# Side-chain swaps in a nanobody against an aminotransferase

The target is adenosylmethionine-8-amino-7-oxononanoate aminotransferase from Planctomycetota.

Target sequence: MAAKITGSVVDISPSGDLITDLTAERLVGIGHSEETKIVVDDEFETFGIYGPEHQQPEMTLIAILEDGQPLRLHLVSDSASMMLGVKKGAPVQVH

Starting nanobody, numbered sequentially rather than by an antibody scheme: QVQLQESGGGLVQAGGSLRLSCAASERIVSLFSVGWFRQGPGKEREFAAAIFFRGDYTYYADSVKGRFTISRDNDKNTVYLQMNSLKPDDTAVYYCAANESFTGRSLTSEEEYDYWGQGTQVTVSS

Backbone model:
């Protein structure tokens, strides 16, 4: 399945979140439903885009979009960067 | 398609140690993760520990953190669970489980793991 948009990991937060260059403006027109698939580093899949006040279980990889911030990949209660071995420059695809 | 076989279970006195092994039929470096779950008498099966091969990262449930250590030997296609300072509450059937890819579910959930061993009994006497 071809990606609707492609970005990359541009920074790693102190807590290990994968900060992308996928701003809200770039994501206009992409549905934020549970069927929206995000693929990190050509390997790691997650579904849906959440707000910062999500109720997801620990050790779940989720995509978060907050007002004024680009999309980030967050591992609930842990470090996405360390657990997945993902570094700056990794591709991020939204389908 | 991945077959897993646990070994190393047995009877041990409280305060003792055991090392469990989980042998895989395929190279473990090709897997996303191997985890250990356990089911005590009259209880639901619960997550204990996991190793993630992409980041060489380990994760432990609070109940075993500091006492259990998960490790691997790539040449033997085997993951180990070193269990120290064992307590009677650690009595359970221990299962190893694996997945080949990450699908977005919680990594402590049984549903994320597609392949399971038959289990090995650990009994900790007081």
């Amino acid at each position: 399945m071809a990606a609707k948009i492609t970005g990359s990991v541009v920074d790693i937060s102190p807590s290990g979140d994968l900060i992308t260059d996928l701003t809200a403006e770039r994501l206009v027109g992409i549905g934020h439903s549970e069927e929206t698939k995000i693929v990190v580093d050509d390997e790691f899949e997650t579904f849906g885009i959440y707000g910062p006040e999500h109720q997801q279980p620990e050790m779940t990889l989720i995509a978060i979009l907050e007002d004024g911030q680009p999309l980030r990949l967050h591992l609930v209660s842990d470090s996405a960067s360390m657990m997945l071995g993902v570094k700056k420059g990794a591709p991020v695809q939204v389908h | 398609q991945v077959q897993l076989q646990e070994s190393g279970g047995g009877l041990v006195q409280a305060g003792g140690s055991l090392r469990l092994s989980c042998a895989a039929s395929e190279r473990i470096v090709s897997l996303f993760s191997v985890g250990w779950f356990r089911q005590g008498p009259g209880k639901e099966r619960e997550f204990a520990a996991a190793i993630f091969f992409r980041g060489d990262y380990t994760y432990y449930a609070d109940s075993v953190k500091g006492r259990f250590t998960i490790s691997r030997d790539n040449d033997k296609n085997t993951v180990y669970l070193q269990m120290n300072s064992l307590k009677p509450d650690d009595t359970a059937v221990y299962y190893c489980a694996a997945n080949e890819s990450f699908t977005g579910r919680s990594l402590t959930s049984e549903e994320e793991y597609d392949y399971w061993g038959q289990g090995t009994q650990v009994t900790v006497s007081s």

All structures and binding outcomes here are computed predictions, and none comes from an experiment.

## Mutant 1

With phenylalanine 52 to alanine and tyrosine 57 to lysine, the binder is predicted to bind far less avidly than the starting design, which remains the baseline. In that design's CDR2, Phe52 rests against target Met59 and Met83, while Tyr57 hydrogen-bonds to target Asp78 and covers Met82 and Met83. The mutant cannot be placed reliably on the target. Stripping aromatic cover from the methionines is a plausible cause, though the swaps cannot be separated.

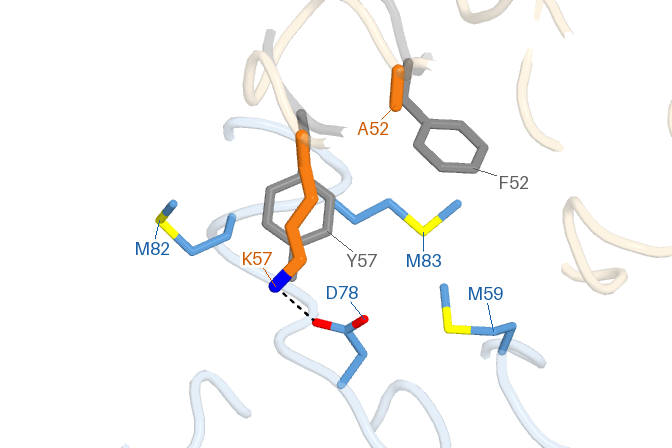
Phenylalanine 52 to alanine and tyrosine 57 to lysine, with old side chains gray, new ones orange, and target Met59, Asp78, Met82 and Met83 blue. The close-ups each come from a single predicted structure, whose polar contacts are dashed; some don't hold up in repeat predictions, and the text doesn't count them.

## Mutant 2

If phenylalanine 102 to asparagine and arginine 105 to glycine are introduced, predicted binding improves. In CDR3, Phe102 lies against target Phe44 and Leu61, which Asn102 only grazes. Binder residue 105 skims target Met59 and Thr60 before and after. These contacts do not explain the gain. Both swaps enter the baseline.

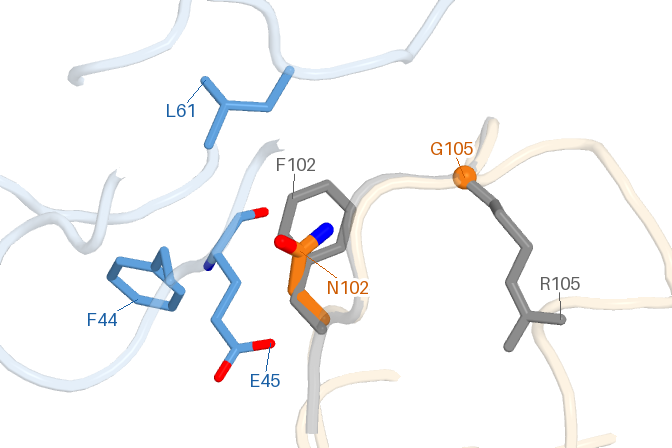
Phenylalanine 102 to asparagine and arginine 105 to glycine, with target Phe44, Glu45 and Leu61.

## Mutant 3

Swapping glycine 55 to tryptophan and tyrosine 57 to lysine leaves the modelled hold on the target far looser. No dependable bound arrangement emerges. Binder Gly55 sits lightly beside target residues Met82 to Gly85, where tryptophan may be too bulky. Lys57 has now appeared in two large losses, which casts suspicion on removing the tyrosine without isolating that swap.

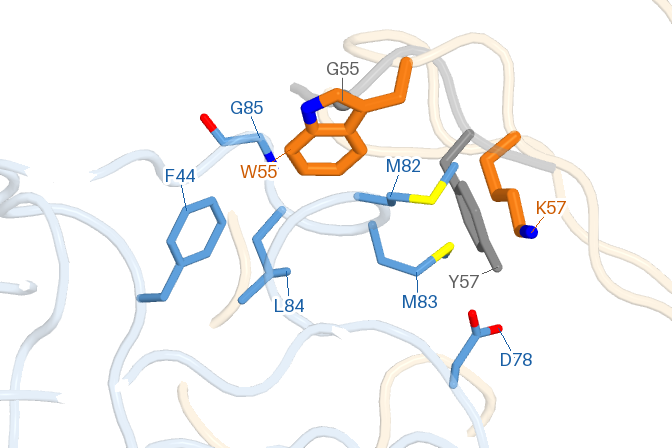
Glycine 55 to tryptophan and tyrosine 57 to lysine, with target Asp78 and Met82 to Gly85.

## Mutant 4

As a result of tyrosine 59 to threonine and leucine 107 to glutamine, predicted affinity falls sharply. In the baseline, binder Tyr59 hydrogen-bonds to target Glu58 and leans on Met59 and Asp78. Binder Leu107 meets target Met59 and Met83 and forms a backbone hydrogen bond with the former. The mutant's placement is too uncertain to interpret, but a short threonine and a polar glutamine probably cover these methionines poorly.

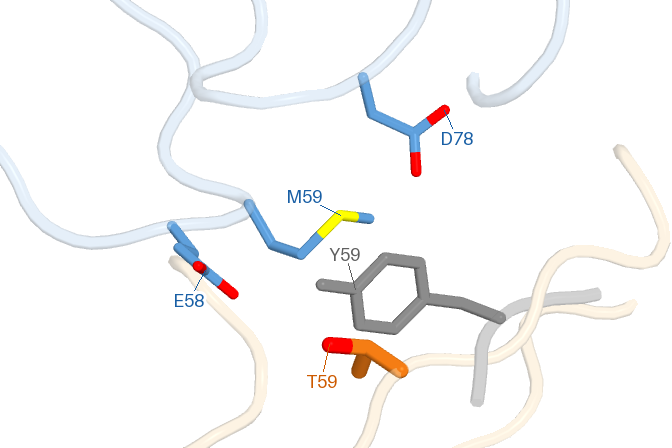
Tyrosine 59 to threonine, with target Glu58, Met59 and Asp78.

## Mutant 5

One would expect the mutant carrying phenylalanine 32 to tyrosine and phenylalanine 52 to tyrosine to bind far more weakly than the baseline. In CDR1, residue 32 keeps target Phe44 but loses Met83 and Leu84. Binder residue 52 keeps target Met83 but loses Met59, and binder Arg54 parts from target Leu84. Each swap adds only a hydroxyl, suggesting that at least one of these nonpolar sites resists extra polarity or length.

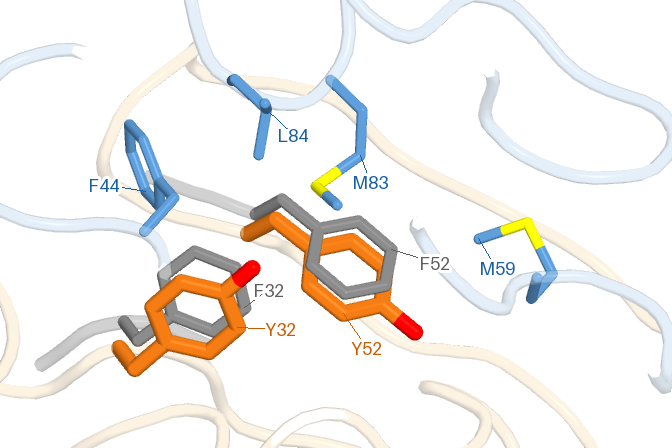
Phenylalanines 32 and 52 to tyrosine, with target Phe44, Met59, Met83 and Leu84.

## Mutant 6

Assuming the binder acquires glycine 55 to asparagine, the modelled complex is about as stable as before. Where glycine makes only glancing contact, Asn55 hydrogen-bonds to the backbone of target Met82 and sits against Met82 and Gly85. The cost of taking an amide out of water may offset these additions. The baseline keeps glycine.

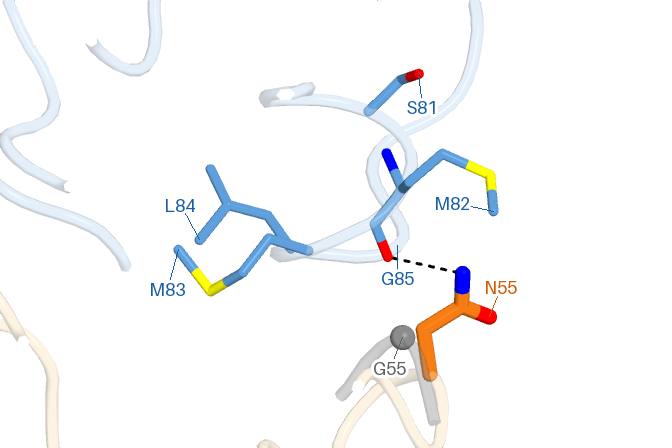
Glycine 55 to asparagine, with target Ser81 to Gly85.

## Mutant 7

With asparagine 102 to phenylalanine and threonine 108 to isoleucine, the binder is expected to bind more avidly. The restored Phe102 settles against target Phe44, Leu61 and Leu84, replacing asparagine's faint contacts. Binder Ile108 retains threonine's contact with target Met59 and also reaches Glu58. Greater nonpolar coverage plausibly helps, although neither swap can be credited alone. Both join Gly105 in the baseline.

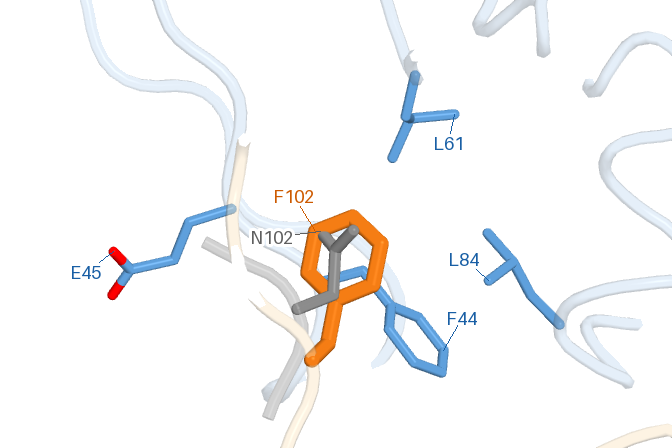
Asparagine 102 to phenylalanine, with target Phe44, Glu45, Leu61 and Leu84.

## Mutant 8

If phenylalanine 53 to lysine is introduced, predicted binding weakens. Neither side chain at this CDR2 position touches the target consistently. The neighbouring Arg54, however, gains a salt bridge to target Asp41 and contact with Gly85 while losing its close fit against Glu43. Phe53 may therefore act indirectly, by shaping the loop.

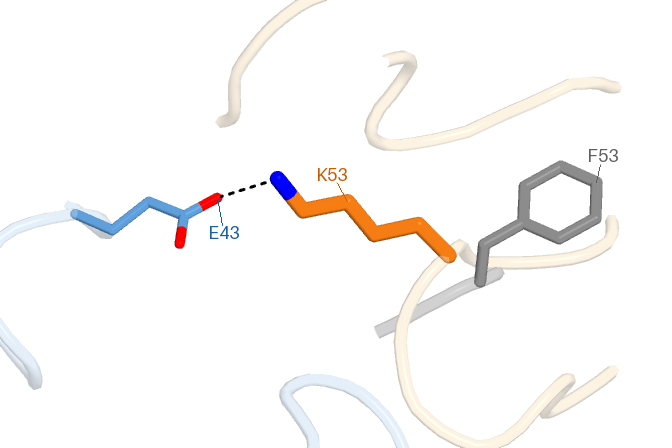
Phenylalanine 53 to lysine, with target Glu43.

## Mutant 9

Swapping leucine 107 to alanine leaves the computed hold on the target tighter. The backbone hydrogen bond to target Met59 persists, while the side chain's contact moves from Met59 to Met83. Binder Gly104 gains a backbone hydrogen bond with target Glu45, and binder Arg54 loses contact with target Leu84. The swap may let CDR3 settle better along the strand carrying Glu45. Ala107 enters the baseline.

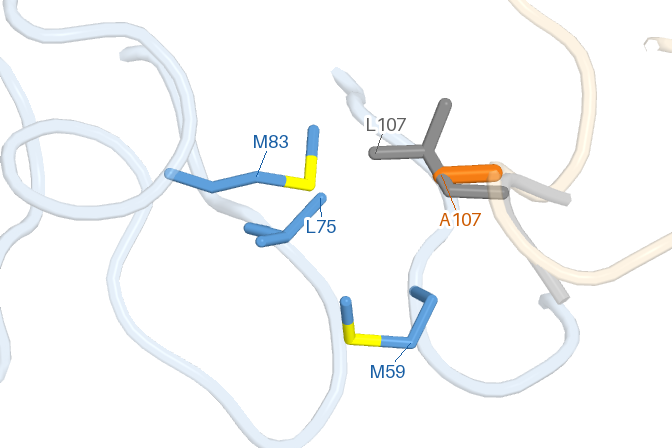
Leucine 107 to alanine, with target Met59, Leu75 and Met83.

## Mutant 10

After phenylalanine 102 to methionine and alanine 107 to glycine, predicted affinity roughly holds. Binder Met102 reproduces the ring's contacts with target Phe44, Leu61 and Met83 and keeps a backbone bond to Glu45. Binder Gly107 gives up target Met83 but retains the backbone bond to Met59. A flexible hydrophobic residue thus seems adequate at 102. The baseline is unchanged.

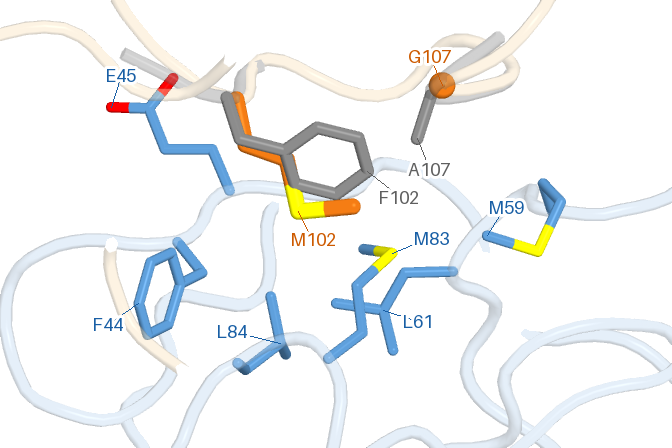
Phenylalanine 102 to methionine and alanine 107 to glycine, with target Phe44, Met59, Leu61 and Met83.

## Mutant 11

One would expect the mutant with phenylalanine 32 to isoleucine and glycine 104 to serine to bind about as tightly as the baseline. Binder residue 32 trades target Phe44 and Leu84 for Glu43. Binder residue 104 exchanges its backbone bond to target Glu45 for contact with Thr46. Binder Phe102 picks up target Leu84, perhaps compensating. Neither swap is kept.

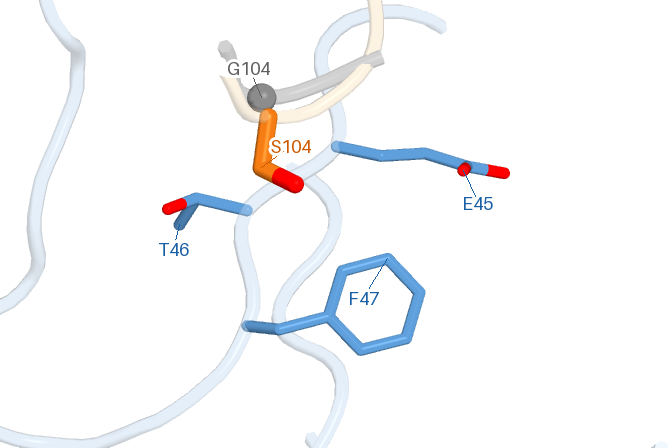
Glycine 104 to serine, with target Glu45, Thr46 and Phe47.

## Mutant 12

Assuming the binder acquires phenylalanine 52 to isoleucine, the predicted complex is far less stable. Ile52 still meets target Met83 but no longer reaches Met59. Binder Gly55 loses the backbone bond it makes to target Met83 in the baseline, and binder Tyr59 loses target Glu58 and Asp78. New contacts, from binder Arg54 to target Asp41 and binder Ala107 to target Met59, do not make up the difference. Since isoleucine is also hydrophobic, the ring's shape and reach probably matter.

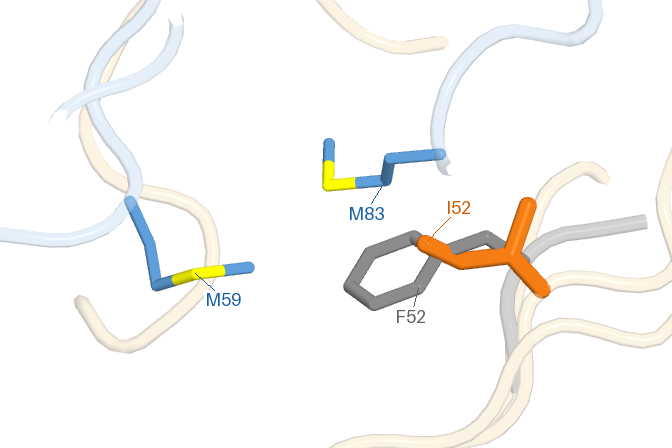
Phenylalanine 52 to isoleucine, with target Met59 and Met83.

## Mutant 13

With phenylalanine 102 to leucine and alanine 107 to methionine, the binder is predicted to bind much as before. Leu102 keeps target Phe44 and Leu61. Both positions lose target Met83, yet their backbone bonds to target Glu45 and Met59 survive. Tolerance of methionine suggests that small size is not the whole explanation at 107. The baseline stands.

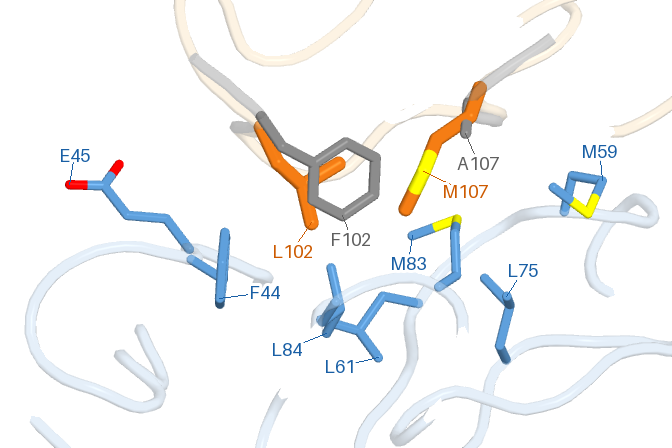
Phenylalanine 102 to leucine and alanine 107 to methionine, with target Phe44, Glu45, Met59 and Leu61.

## Mutant 14

If tyrosine 57 to phenylalanine and serine 106 to lysine are introduced, modelled binding weakens. Binder Phe57 stays against target Asp78, Met82 and Met83 but cannot hydrogen-bond to Asp78. Binder Lys106 forfeits serine's bond to the backbone of target Glu58 and only brushes the surface. Among other shifts, binder Gly55 loses its bond to target Met83. The missing hydrogen bonds probably outweigh the nonpolar contacts gained elsewhere.

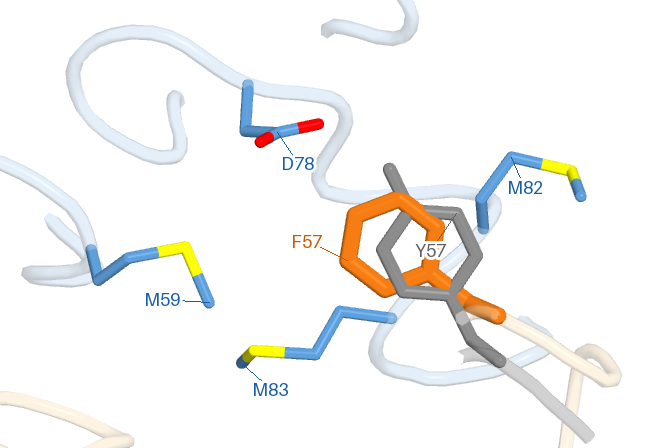
Tyrosine 57 to phenylalanine, with target Met59, Asp78, Met82 and Met83.

## Mutant 15

Swapping tyrosine 57 to phenylalanine alone leaves the predicted hold looser than the baseline's. The ring's contacts remain, but its hydrogen bond to target Asp78 disappears, as does the bond between binder Gly55 and target Met83. Removing the hydroxyl is therefore enough to cause a loss without Lys106, perhaps because the bond to the carboxylate also positions CDR2.

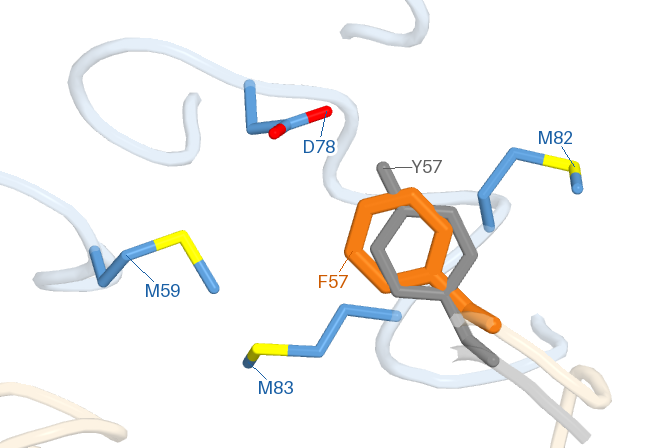
Tyrosine 57 to phenylalanine, beside target Met59, Asp78, Met82 and Met83.

## Mutant 16

Following threonine 103 to asparagine, computed affinity stays about level. Both side chains lie at the fringe of target Glu45 and Phe47, and binder Arg54 regains target Leu84. Exchanging small polar residues at this lightly engaged CDR3 position appears to matter little, and Thr103 stays.

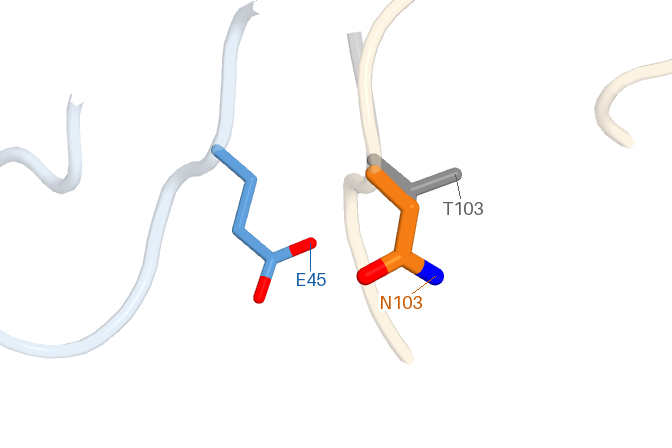
Threonine 103 to asparagine, with target Glu45.

## Mutant 17

One would expect the mutant with valine 29 to serine and asparagine 99 to alanine to bind roughly as tightly as the baseline. Neither position, in CDR1 and CDR3 respectively, has lasting contact with the target before or after, which fits the outcome. Binder Arg54 again reaches target Leu84 without evident benefit. Neither swap is retained.

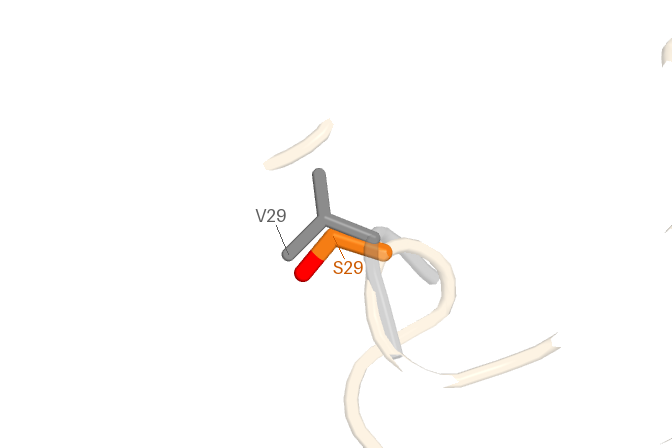
Valine 29 to serine, with no target residue near enough to draw.

## Mutant 18

Assuming the binder acquires serine 106 to glycine and alanine 107 to phenylalanine, the modelled complex is less stable. Serine's bond to target Glu58 gives way to bonds from the Gly106 backbone to target Met59 and Thr60. Binder Phe107 touches target Met83 but lacks the backbone bond to Met59, and binder Gly104 loses its bond to target Glu45. The bulky ring, the flexible glycine or both may shift CDR3 out of its favored alignment.

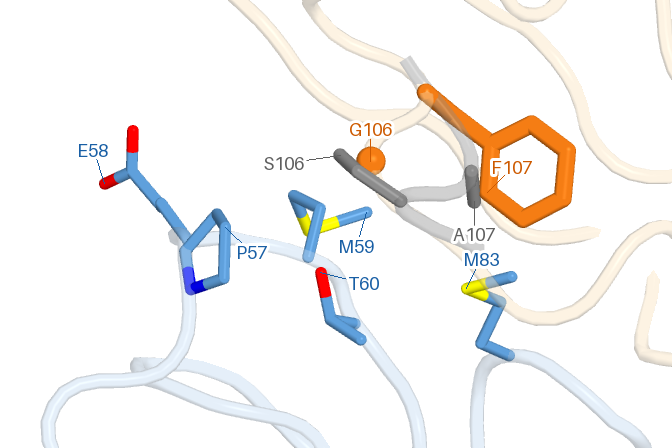
Serine 106 to glycine and alanine 107 to phenylalanine, with target Glu58, Met59, Thr60 and Met83.

## Mutant 19

With phenylalanine 32 to leucine and glycine 55 to phenylalanine, the binder is expected to bind less avidly. Leu32 keeps target Phe44 but loses Leu84. Binder Phe55 spreads over target Ser81, Met82, Gly85 and Lys87 at the expense of the backbone bond to Met83. Binder Arg54 adds contacts, including a salt bridge to target Asp41. These gains seem not to replace the lost interactions, though either swap could be responsible.

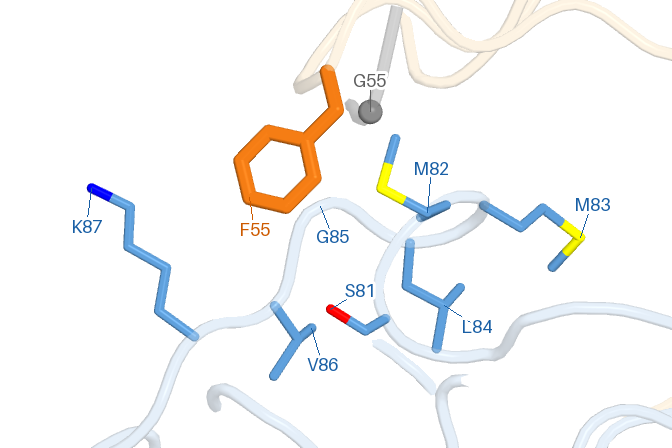
Glycine 55 to phenylalanine, with target Ser81 to Lys87.

## Final design and target preferences

The best design is mutant 9, predicted to bind far better than the start and with a confidently modelled interface. Its net swaps, all in CDR3, are arginine 105 to glycine, leucine 107 to alanine and threonine 108 to isoleucine.

Final sequence: QVQLQESGGGLVQAGGSLRLSCAASERIVSLFSVGWFRQGPGKEREFAAAIFFRGDYTYYADSVKGRFTISRDNDKNTVYLQMNSLKPDDTAVYYCAANESFTGGSAISEEEYDYWGQGTQVTVSS

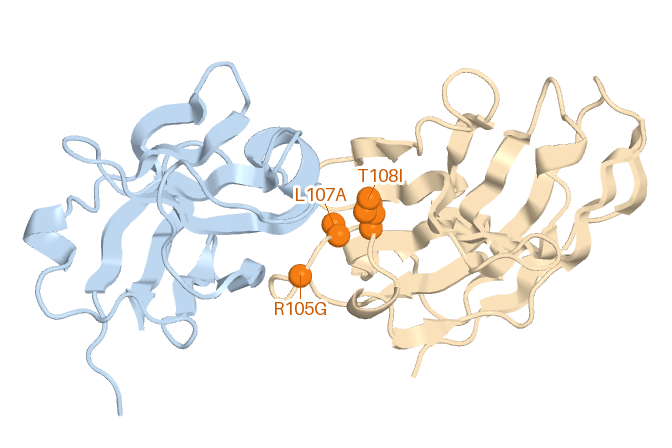
The final complex, with the target pale blue, the binder pale orange and side chains that differ from the start as orange spheres.

The predictions favor a binder that covers the target's nonpolar Phe44, Met59, Leu61, Met83 and Leu84 while bonding to nearby acidic residues. CDR2 appears the most demanding loop. It is best served by phenylalanine at 52, spanning target Met59 and Met83, and tyrosine at 57, bonding to target Asp78. Binder Phe53 is worth keeping despite lacking steady contact. Binder Tyr59 bonds to target Glu58 but is never swapped alone, and binder Arg54, which forms a salt bridge with target Glu43, is never swapped.

In CDR3, the models favor backbone hydrogen bonds to target Glu45 and Met59, with binder Ser106 bonding to the backbone of target Glu58. Binder position 102 suits phenylalanine and, in paired swaps, accepts methionine or leucine. Alanine is preferred over leucine at 107, alongside Gly105 and Ile108, whose separate contributions are unknown. In CDR1, Phe32 covers target Phe44 and Leu84, though isoleucine is tolerated in one pairing.

The predictions argue against replacing Phe52, removing the Tyr57 hydroxyl or placing lysine at 53. Less certainly, because the evidence comes from paired swaps, they also disfavor large aromatic residues at 55 or 107 and added polar groups facing the target's methionines.